# Antibody Fv mutations against the ribosomal processing cysteine protease Prp

Prp target sequence: MIQIKVNNYSVEVSGHAGYMPRGSDIVCAGVSALYQTLKESAKELTDGEYKTSSEEGYGRIWPIGEVSDEYKLLVSSFLIGANGIADSYPDYVKVITD

Starting Fv, numbered sequentially along each chain: VH: DVQLQESGPSLVKPSQTLSLTCSVTGDSIIYDENSWIRKFPGNRLEYMGYVESETDTYYNPSLKSRISITRDTSKNQYYLDLNSVTTEDTATYYCANGTITYWGQGTLVTVSA VL: DIVLTQSPATLSVTPGNSVSLSCRASQSGGFLLHWYQQKSHESPRLLIKAASKRRSGIPSRFSGSGSGTDFTLSINSVETEDFGMYFCQQRTSSTITFGGGTKLEIK

Computed backbone of the complex, before any changes:
Amino acid sequence: MIQIKVNNYSVEVSGHAGYMPRGSDIVCAGVSALYQTLKESAKELTDGEYKTSSEEGYGRIWPIGEVSDEYKLLVSSFLIGANGIADSYPDYVKVITD
Amino acid sequence: DVQLQESGPSLVKPSQTLSLTCSVTGDSIIYDENSWIRKFPGNRLEYMGYVESETDTYYNPSLKSRISITRDTSKNQYYLDLNSVTTEDTATYYCANGTITYWGQGTLVTVSA
Amino acid sequence: DIVLTQSPATLSVTPGNSVSLSCRASQSGGFLLHWYQQKSHESPRLLIKAASKRRSGIPSRFSGSGSGTDFTLSINSVETEDFGMYFCQQRTSSTITFGGGTKLEIK
């Protein structure tokens, strides 16, 4: 199962969906696309500073200092997509927000 | 303050491997995009690639068969290896991080017989 | 692959005058463009992100505009400290590319 955790605009994605074999798992691919889009958009489109952590089956991005309105919008956009995947694949993806 | 410093040879012979080190102080490289960029004679910049983790790397397609970018988080250093160099690889090499925001001073590497 | 073409290659200006530097992408990818300055004997400095977002600490005489394939860096009332090289840069889904540069020099 993939867990997507969002807390104070820190976005963390961990685990493996287990829907299909690795390399063919469309649920993993979908979540990865959403996360990578958030990460790259934050870095390229906002004036904020961010730290990231990336490992196999794990990704996290979090802001350093003041959180811009542009980044807040990007996180909201990410959540719209993430909740859509979780609704379609509830046994494989869980979204946790505080 | 974040500071980056390139180190390595200033002269490399054709067909050898160019190996450079970027030493970073003032912040950890673990949570950052650690890049190499080079500037050719005539002021053209080329983005070479980055390492963010052992599983999150990018290499410029024109260099993909010859380039490796790695890191040692315990030393807070990251590295460029460019194989099979030619005189066309003569350039000033920069390391950068923070999504190409913080840059080192640059080091000139000449490839010559 | 996206090619970024900067023009002119060299721009001569008297301090106090305003200038515009052009960067054209060979195709529209929907991505925004970044601008860097490199003065003699210095490392590059990020000026503008996302076509128009001036980085904190950059003087207000610098501004950026454009979208699609055509982007402009404007310098209102050039100061002597502004002379040097200017590069545009774009990240696409498959590449990270710099333009060829514009040299800004004293007339």

All structures here are modelled, and every binding change reflects a computed assessment of the interface, not a measurement.

## The light chain at the target's helix and adjoining loop

The first trial, L:Leu32 to Val in CDR-L1, leaves predicted binding unchanged. (H: and L: mark the antibody's heavy and light chains; unprefixed residues are the target's.) Both side chains rest against the helical Leu45, so the shorter one apparently serves equally well. The starting design remains the baseline.

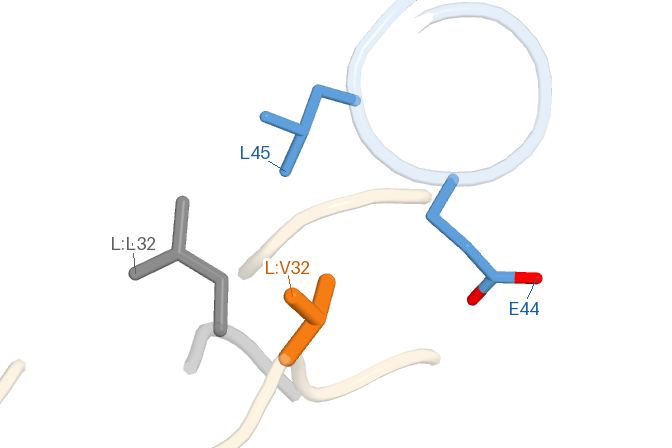
L:Leu32 to Val beside Glu44 and Leu45, with the old side chain gray, the new one orange and target residues blue. The close-ups each come from a single predicted structure, whose polar contacts are dashed; the discussion ignores those that don't recur across predictions.

Pairing H:Ile30 to Ala in CDR-H1 with L:Arg91 to Asn in CDR-L3 is computed to be favorable. H:30 only grazes Thr52 either way. L:Arg91 forms salt bridges with Glu40 and Glu44, whereas the compact, neutral Asn sits against Glu44 and hydrogen-bonds to it. Neither mutation can be credited separately, and both enter the baseline.

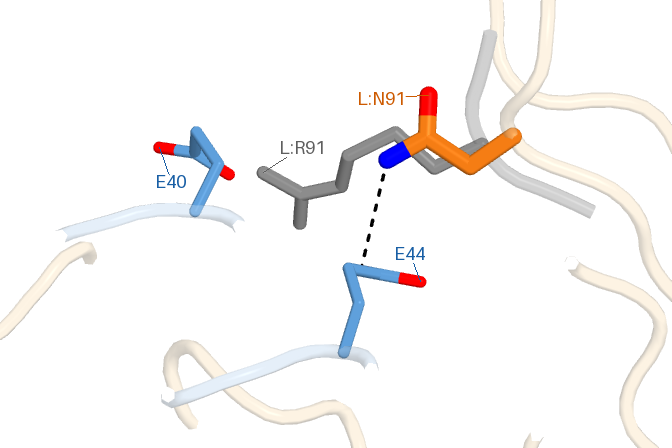
L:Arg91 to Asn, shown with Glu40 and Glu44.

In CDR-L2, L:Lys53 to Arg plus L:Arg54 to Leu makes no appreciable difference to the prediction. The lysine's salt bridge with Glu70 and contact with Asp47 give way to an arginine hydrogen bond to the Leu45 backbone, perhaps an even trade. L:54 stays at the fringe of Asp47. Neither mutation is kept.

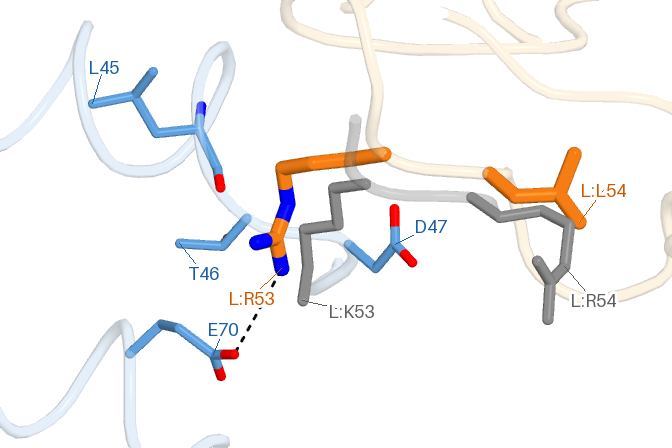
L:Lys53 to Arg and L:Arg54 to Leu, with Leu45, Thr46, Asp47 and Glu70.

L:Leu32 to Arg is predicted to diminish binding and is dropped. Arginine still reaches Leu45 and adds a salt bridge with Glu44, but the heavy chain loses contacts with Lys39 and Ser54 while gaining one with Lys51. Since Leu and Val both work here, a long, charged side chain may fit poorly beside the hydrophobic Leu45.

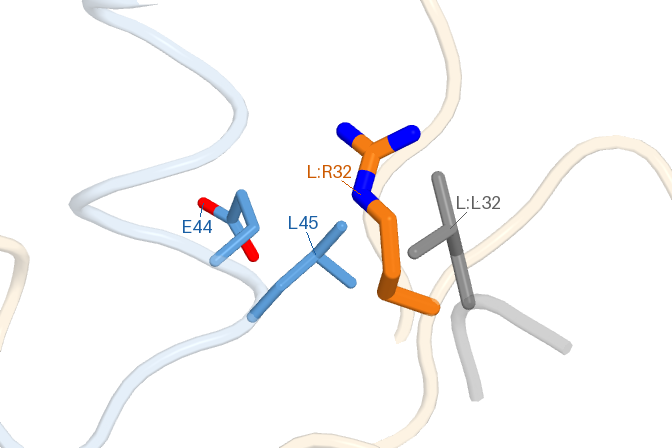
L:Leu32 to Arg next to Glu44 and Leu45.

L:Leu32 to Val returns alongside L:Arg55 to His in CDR-L2, and the pair is predicted to boost binding. Valine lies against both Glu44 and Leu45, and histidine hydrogen-bonds to the loop residue Asp47, which arginine hardly reached. Valine alone was neutral earlier, but histidine is never tested alone, so the gain belongs to the pair. Both are carried forward.

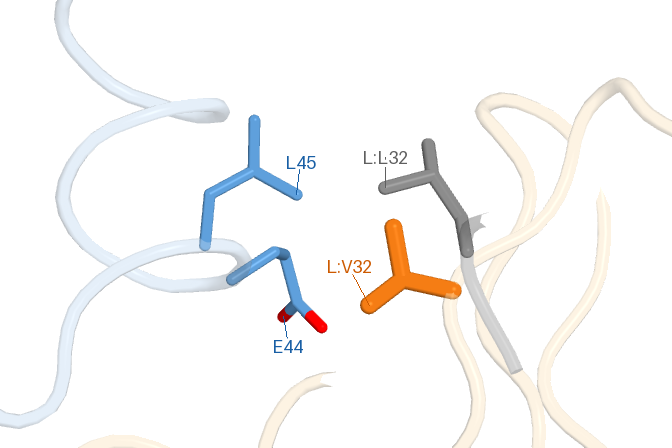
L:Leu32 to Val against Glu44 and Leu45.

## The target's strands and the surface facing CDR-L2

Combining H:Tyr31 to Gly in CDR-H1 with L:Ser56 to Leu in CDR-L2 is computed to be unfavorable. The tyrosine lies across Lys51, Thr52, Ser53 and Trp62 on the target's strands. Glycine keeps the backbone pairing with Thr52 but covers none of that surface, while L:56 retains its backbone hydrogen bond to Asp47. Losing the ring is a plausible cost, though the trial does not isolate it. The baseline stands.

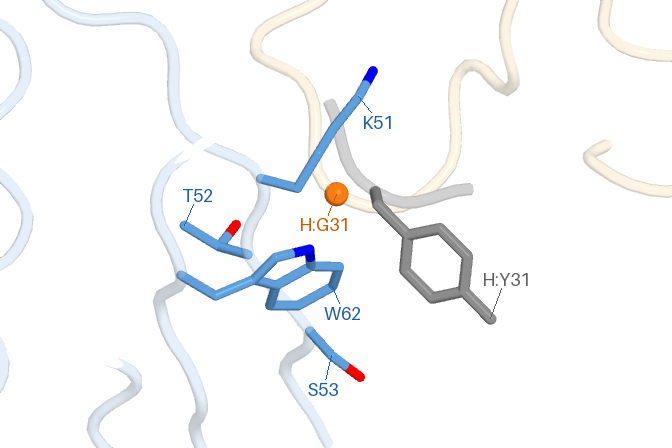
H:Tyr31 to Gly, with Lys51, Thr52, Ser53 and Trp62.

Predicted binding holds steady with L:Lys53 to Met and L:Asn91 to Arg. Methionine gives up the Glu70 salt bridge but settles against Thr46, Asp47 and Glu70, and arginine restores the salt bridges with Glu40 and Glu44. The effects could be small or could cancel, so Asn is not established as superior at L:91. Neither mutation is adopted.

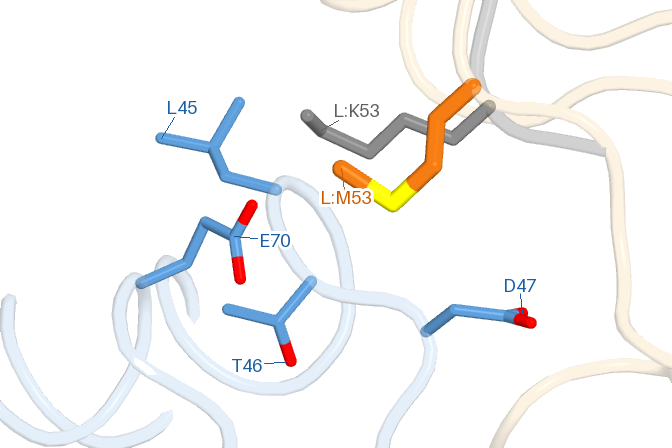
L:Lys53 to Met among Leu45, Thr46, Asp47 and Glu70.

On its own, L:Arg54 to Leu is computed to be neutral and is set aside. Both residues merely brush Asp47, probably too loosely for charge to matter.

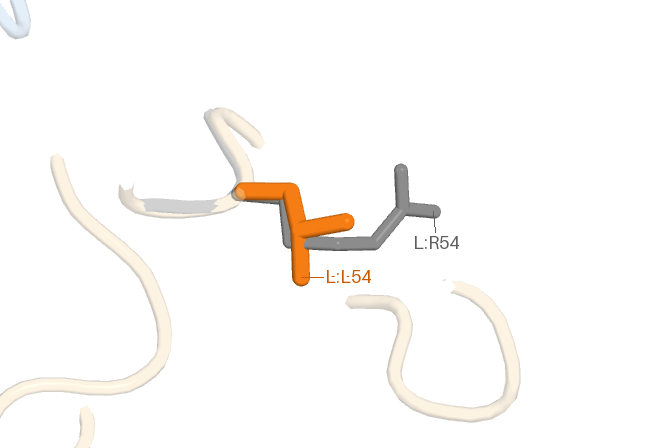
L:Arg54 to Leu, with no target residue near enough to draw.

H:Thr55 to Ile in CDR-H2, together with L:Ala50 to Met in CDR-L2, is predicted to diminish binding sharply. Isoleucine presses against Ser54 and Glu55, which threonine only skims, and methionine extends alanine's Leu45 contact to Glu44. Meanwhile, heavy-chain salt bridges with Lys43 and Lys51 disappear, as does a hydrogen bond to Glu49. Added bulk at either site may push the partners out of register. Both mutations are discarded.

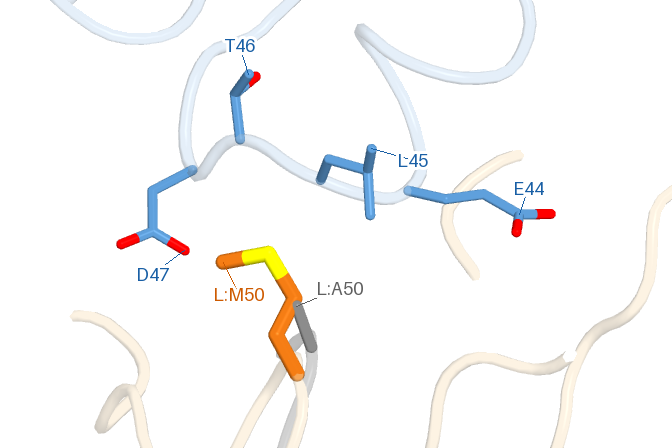
L:Ala50 to Met beside Glu44, Leu45, Thr46 and Asp47.

The next trial, L:Lys53 to Tyr, is computed to be unfavorable and is not kept. Tyrosine loses Glu70 and makes only glancing contact with Leu45. The Arg and Met variants also lacked the salt bridge, without a net penalty, so charge pairing is unlikely to be the whole explanation. Those flexible side chains found other contacts, which a rigid ring may be unable to do.

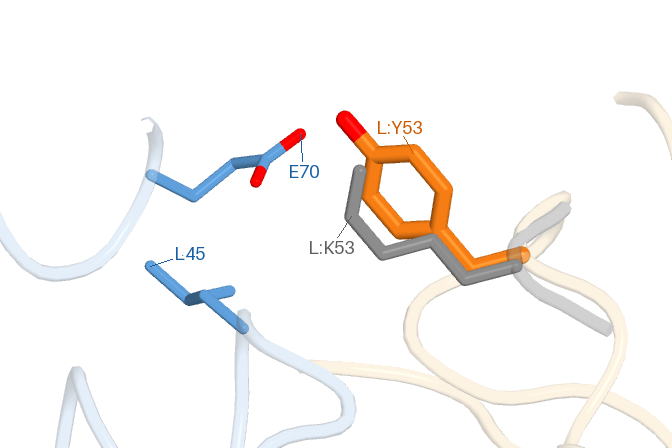
L:Lys53 to Tyr, shown with Leu45 and Glu70.

Changing H:Tyr102 to Asp in CDR-H3 has no clear effect on predicted binding. The tyrosine's hydrogen bond to Glu49 goes, and aspartate finds no lasting partner. Other heavy-chain contacts shift toward Lys39 and Ser54 and away from Lys43 and Lys51, possibly compensating. The baseline keeps its tyrosine.

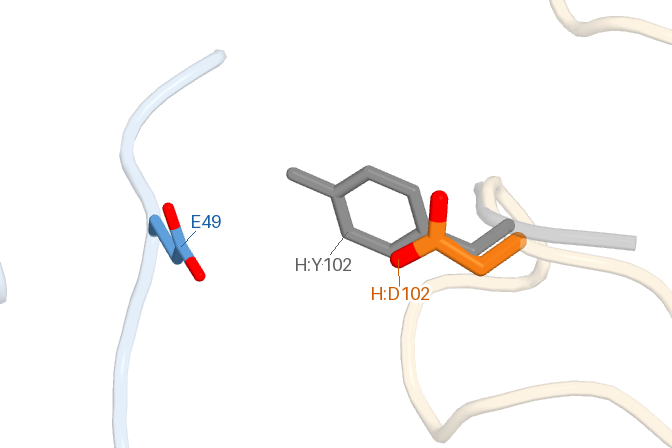
H:Tyr102 to Asp near Glu49.

## Around Glu44 and the Asp47 loop

L:His34 to Asn in CDR-L1 with L:Ser56 to Asp is computed to be strongly unfavorable. Histidine hydrogen-bonds to Glu44, but the shorter asparagine no longer engages the target. L:Asp56 preserves the backbone hydrogen bond to Asp47 while bringing a negative charge near that acidic residue. The lost bond, repulsion or both could be responsible, and the pair is rejected.

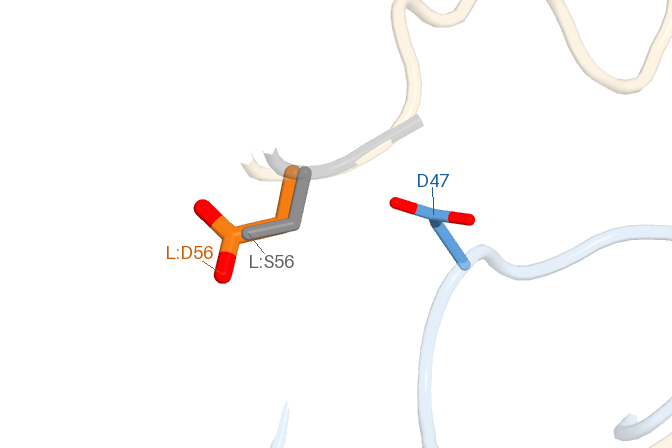
L:Ser56 to Asp next to Asp47.

Also in CDR-L1, L:Gly29 to Thr is predicted to boost binding and joins the baseline. Neither residue makes persistent contact with the target, and the small shifts elsewhere do not explain the gain. Threonine might restrain a loop that glycine leaves flexible, but that is conjecture.

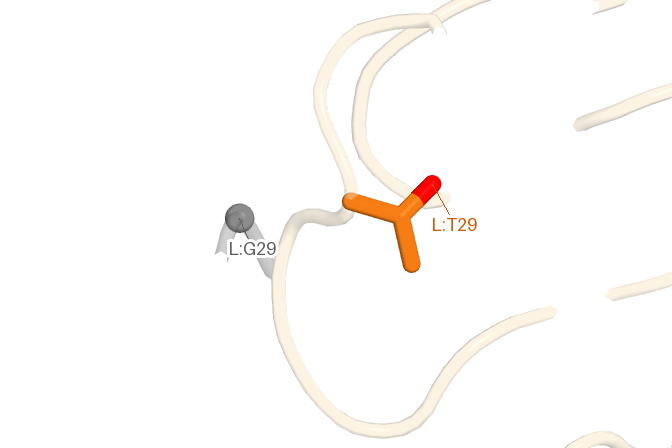
L:Gly29 to Thr, with no target residue within drawing range.

Together, H:Thr101 to Arg in CDR-H3 and L:Phe31 to Leu in CDR-L1 are computed to be favorable. Neither original residue holds onto the target. Arginine now forms a salt bridge with Asp47 and hydrogen-bonds to the backbone of Asp47 and Gly48, while leucine just reaches Leu45. A guanidinium group is well suited to an acidic loop with accessible carbonyls, although its share of the gain is not isolated. Both mutations are retained.

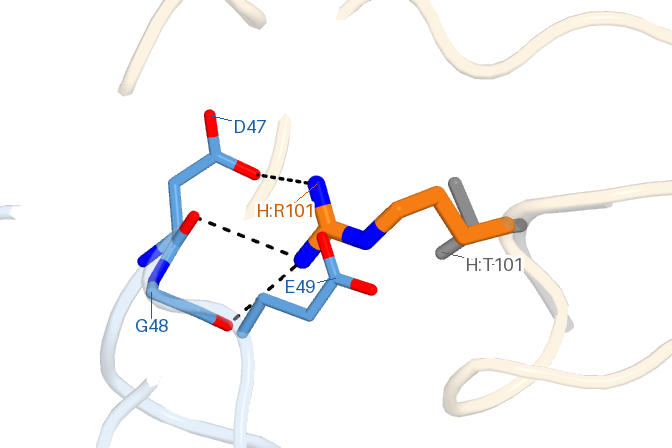
H:Thr101 to Arg with Asp47, Gly48 and Glu49.

A trial of H:Asp27 to Trp in CDR-H1 and L:Lys49 to Asn in the framework is predicted to diminish binding. Tryptophan removes a like-charge approach to Glu49 and lies against Tyr50, Lys51 and Ile64, but sacrifices the Lys51 salt bridge. Asparagine hydrogen-bonds to the Thr46 backbone, replacing lysine's bond to the Lys43 backbone and its contacts with Glu44 and Asp47. The new contacts apparently fail to repay these losses, and the baseline is unchanged.

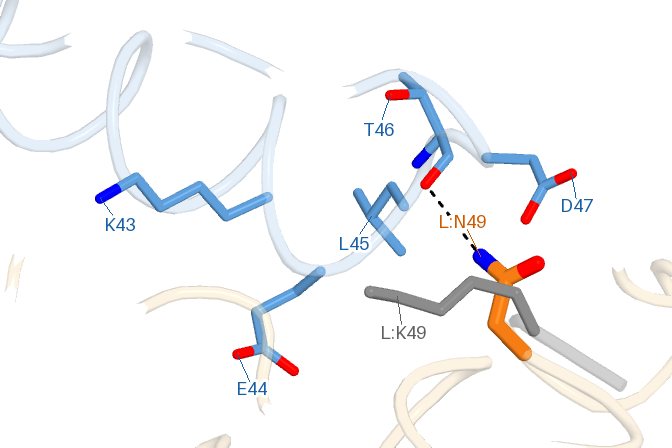
L:Lys49 to Asn along the stretch from Lys43 to Asp47.

Retested on this baseline, L:Arg54 to Leu again leaves predicted binding about level. The position remains peripheral to Asp47, and arginine stays.

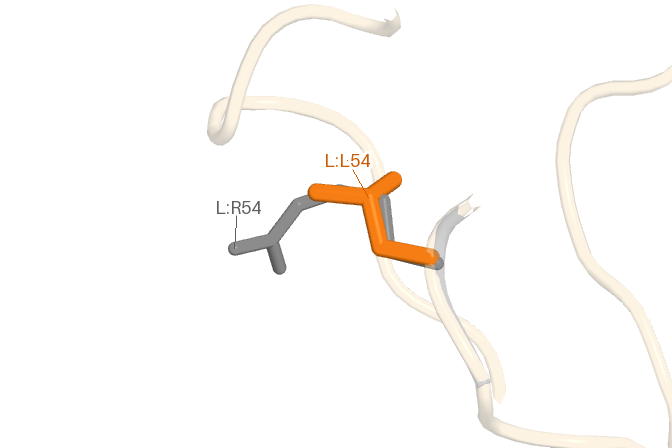
L:Arg54 to Leu, without any target residue close enough to show.

## The complete interface

The best design carries H:Ile30 to Ala, H:Thr101 to Arg, L:Gly29 to Thr, L:Phe31 to Leu, L:Leu32 to Val, L:Arg55 to His and L:Arg91 to Asn. Its predicted binding is far better than the starting design's, and its interface is modelled with confidence.

Final Fv sequence: VH: DVQLQESGPSLVKPSQTLSLTCSVTGDSIAYDENSWIRKFPGNRLEYMGYVESETDTYYNPSLKSRISITRDTSKNQYYLDLNSVTTEDTATYYCANGTIRYWGQGTLVTVSA VL: DIVLTQSPATLSVTPGNSVSLSCRASQSTGLVLHWYQQKSHESPRLLIKAASKRHSGIPSRFSGSGSGTDFTLSINSVETEDFGMYFCQQNTSSTITFGGGTKLEIK

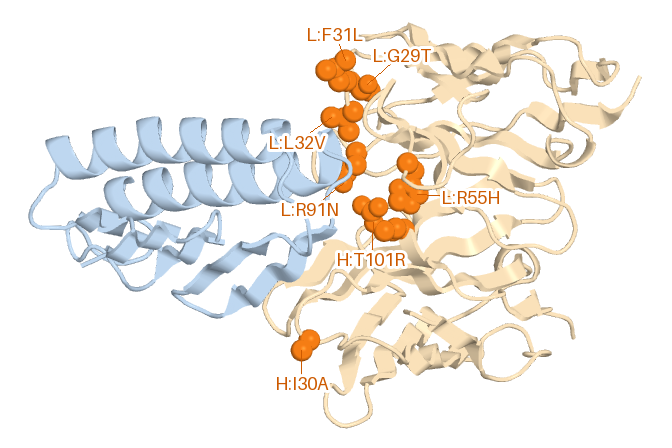
The final complex, with the target pale blue, the binder pale orange and side chains that differ from the start as orange spheres.

The predictions favor hydrogen-bond donors and positive charge along the target's acidic helix and loop. L:His34 and L:Asn91 engage Glu44, H:Arg101 and L:His55 engage Asp47, and L:Lys49 spans the two. Leu45 suits modest nonpolar side chains, such as Val or Leu at L:32 and Ala at L:50. Near Glu70, Lys or another flexible residue is preferred at L:53.

Toward the strands, the favored design keeps the aromatic H:Tyr31 across Lys51 to Ser53 and Trp62. Acidic residues meet the target's lysines: H:Asp27 pairs with Lys51, and H:Glu33, H:Glu52 and H:Asp56 with Lys39 or Lys43. L:54 and H:102 tolerate the substitutions tried, while the noncontacting L:29 favors Thr over Gly.

The clearest mutations to avoid are Arg at L:32 and Tyr at L:53. Paired trials also caution against enlarging L:50 or H:55, shortening H:Tyr31, L:His34 or L:Lys49, replacing H:Asp27 with Trp, and placing an acid at L:56. An extra salt bridge or more contact surface does not by itself improve predicted binding to this target.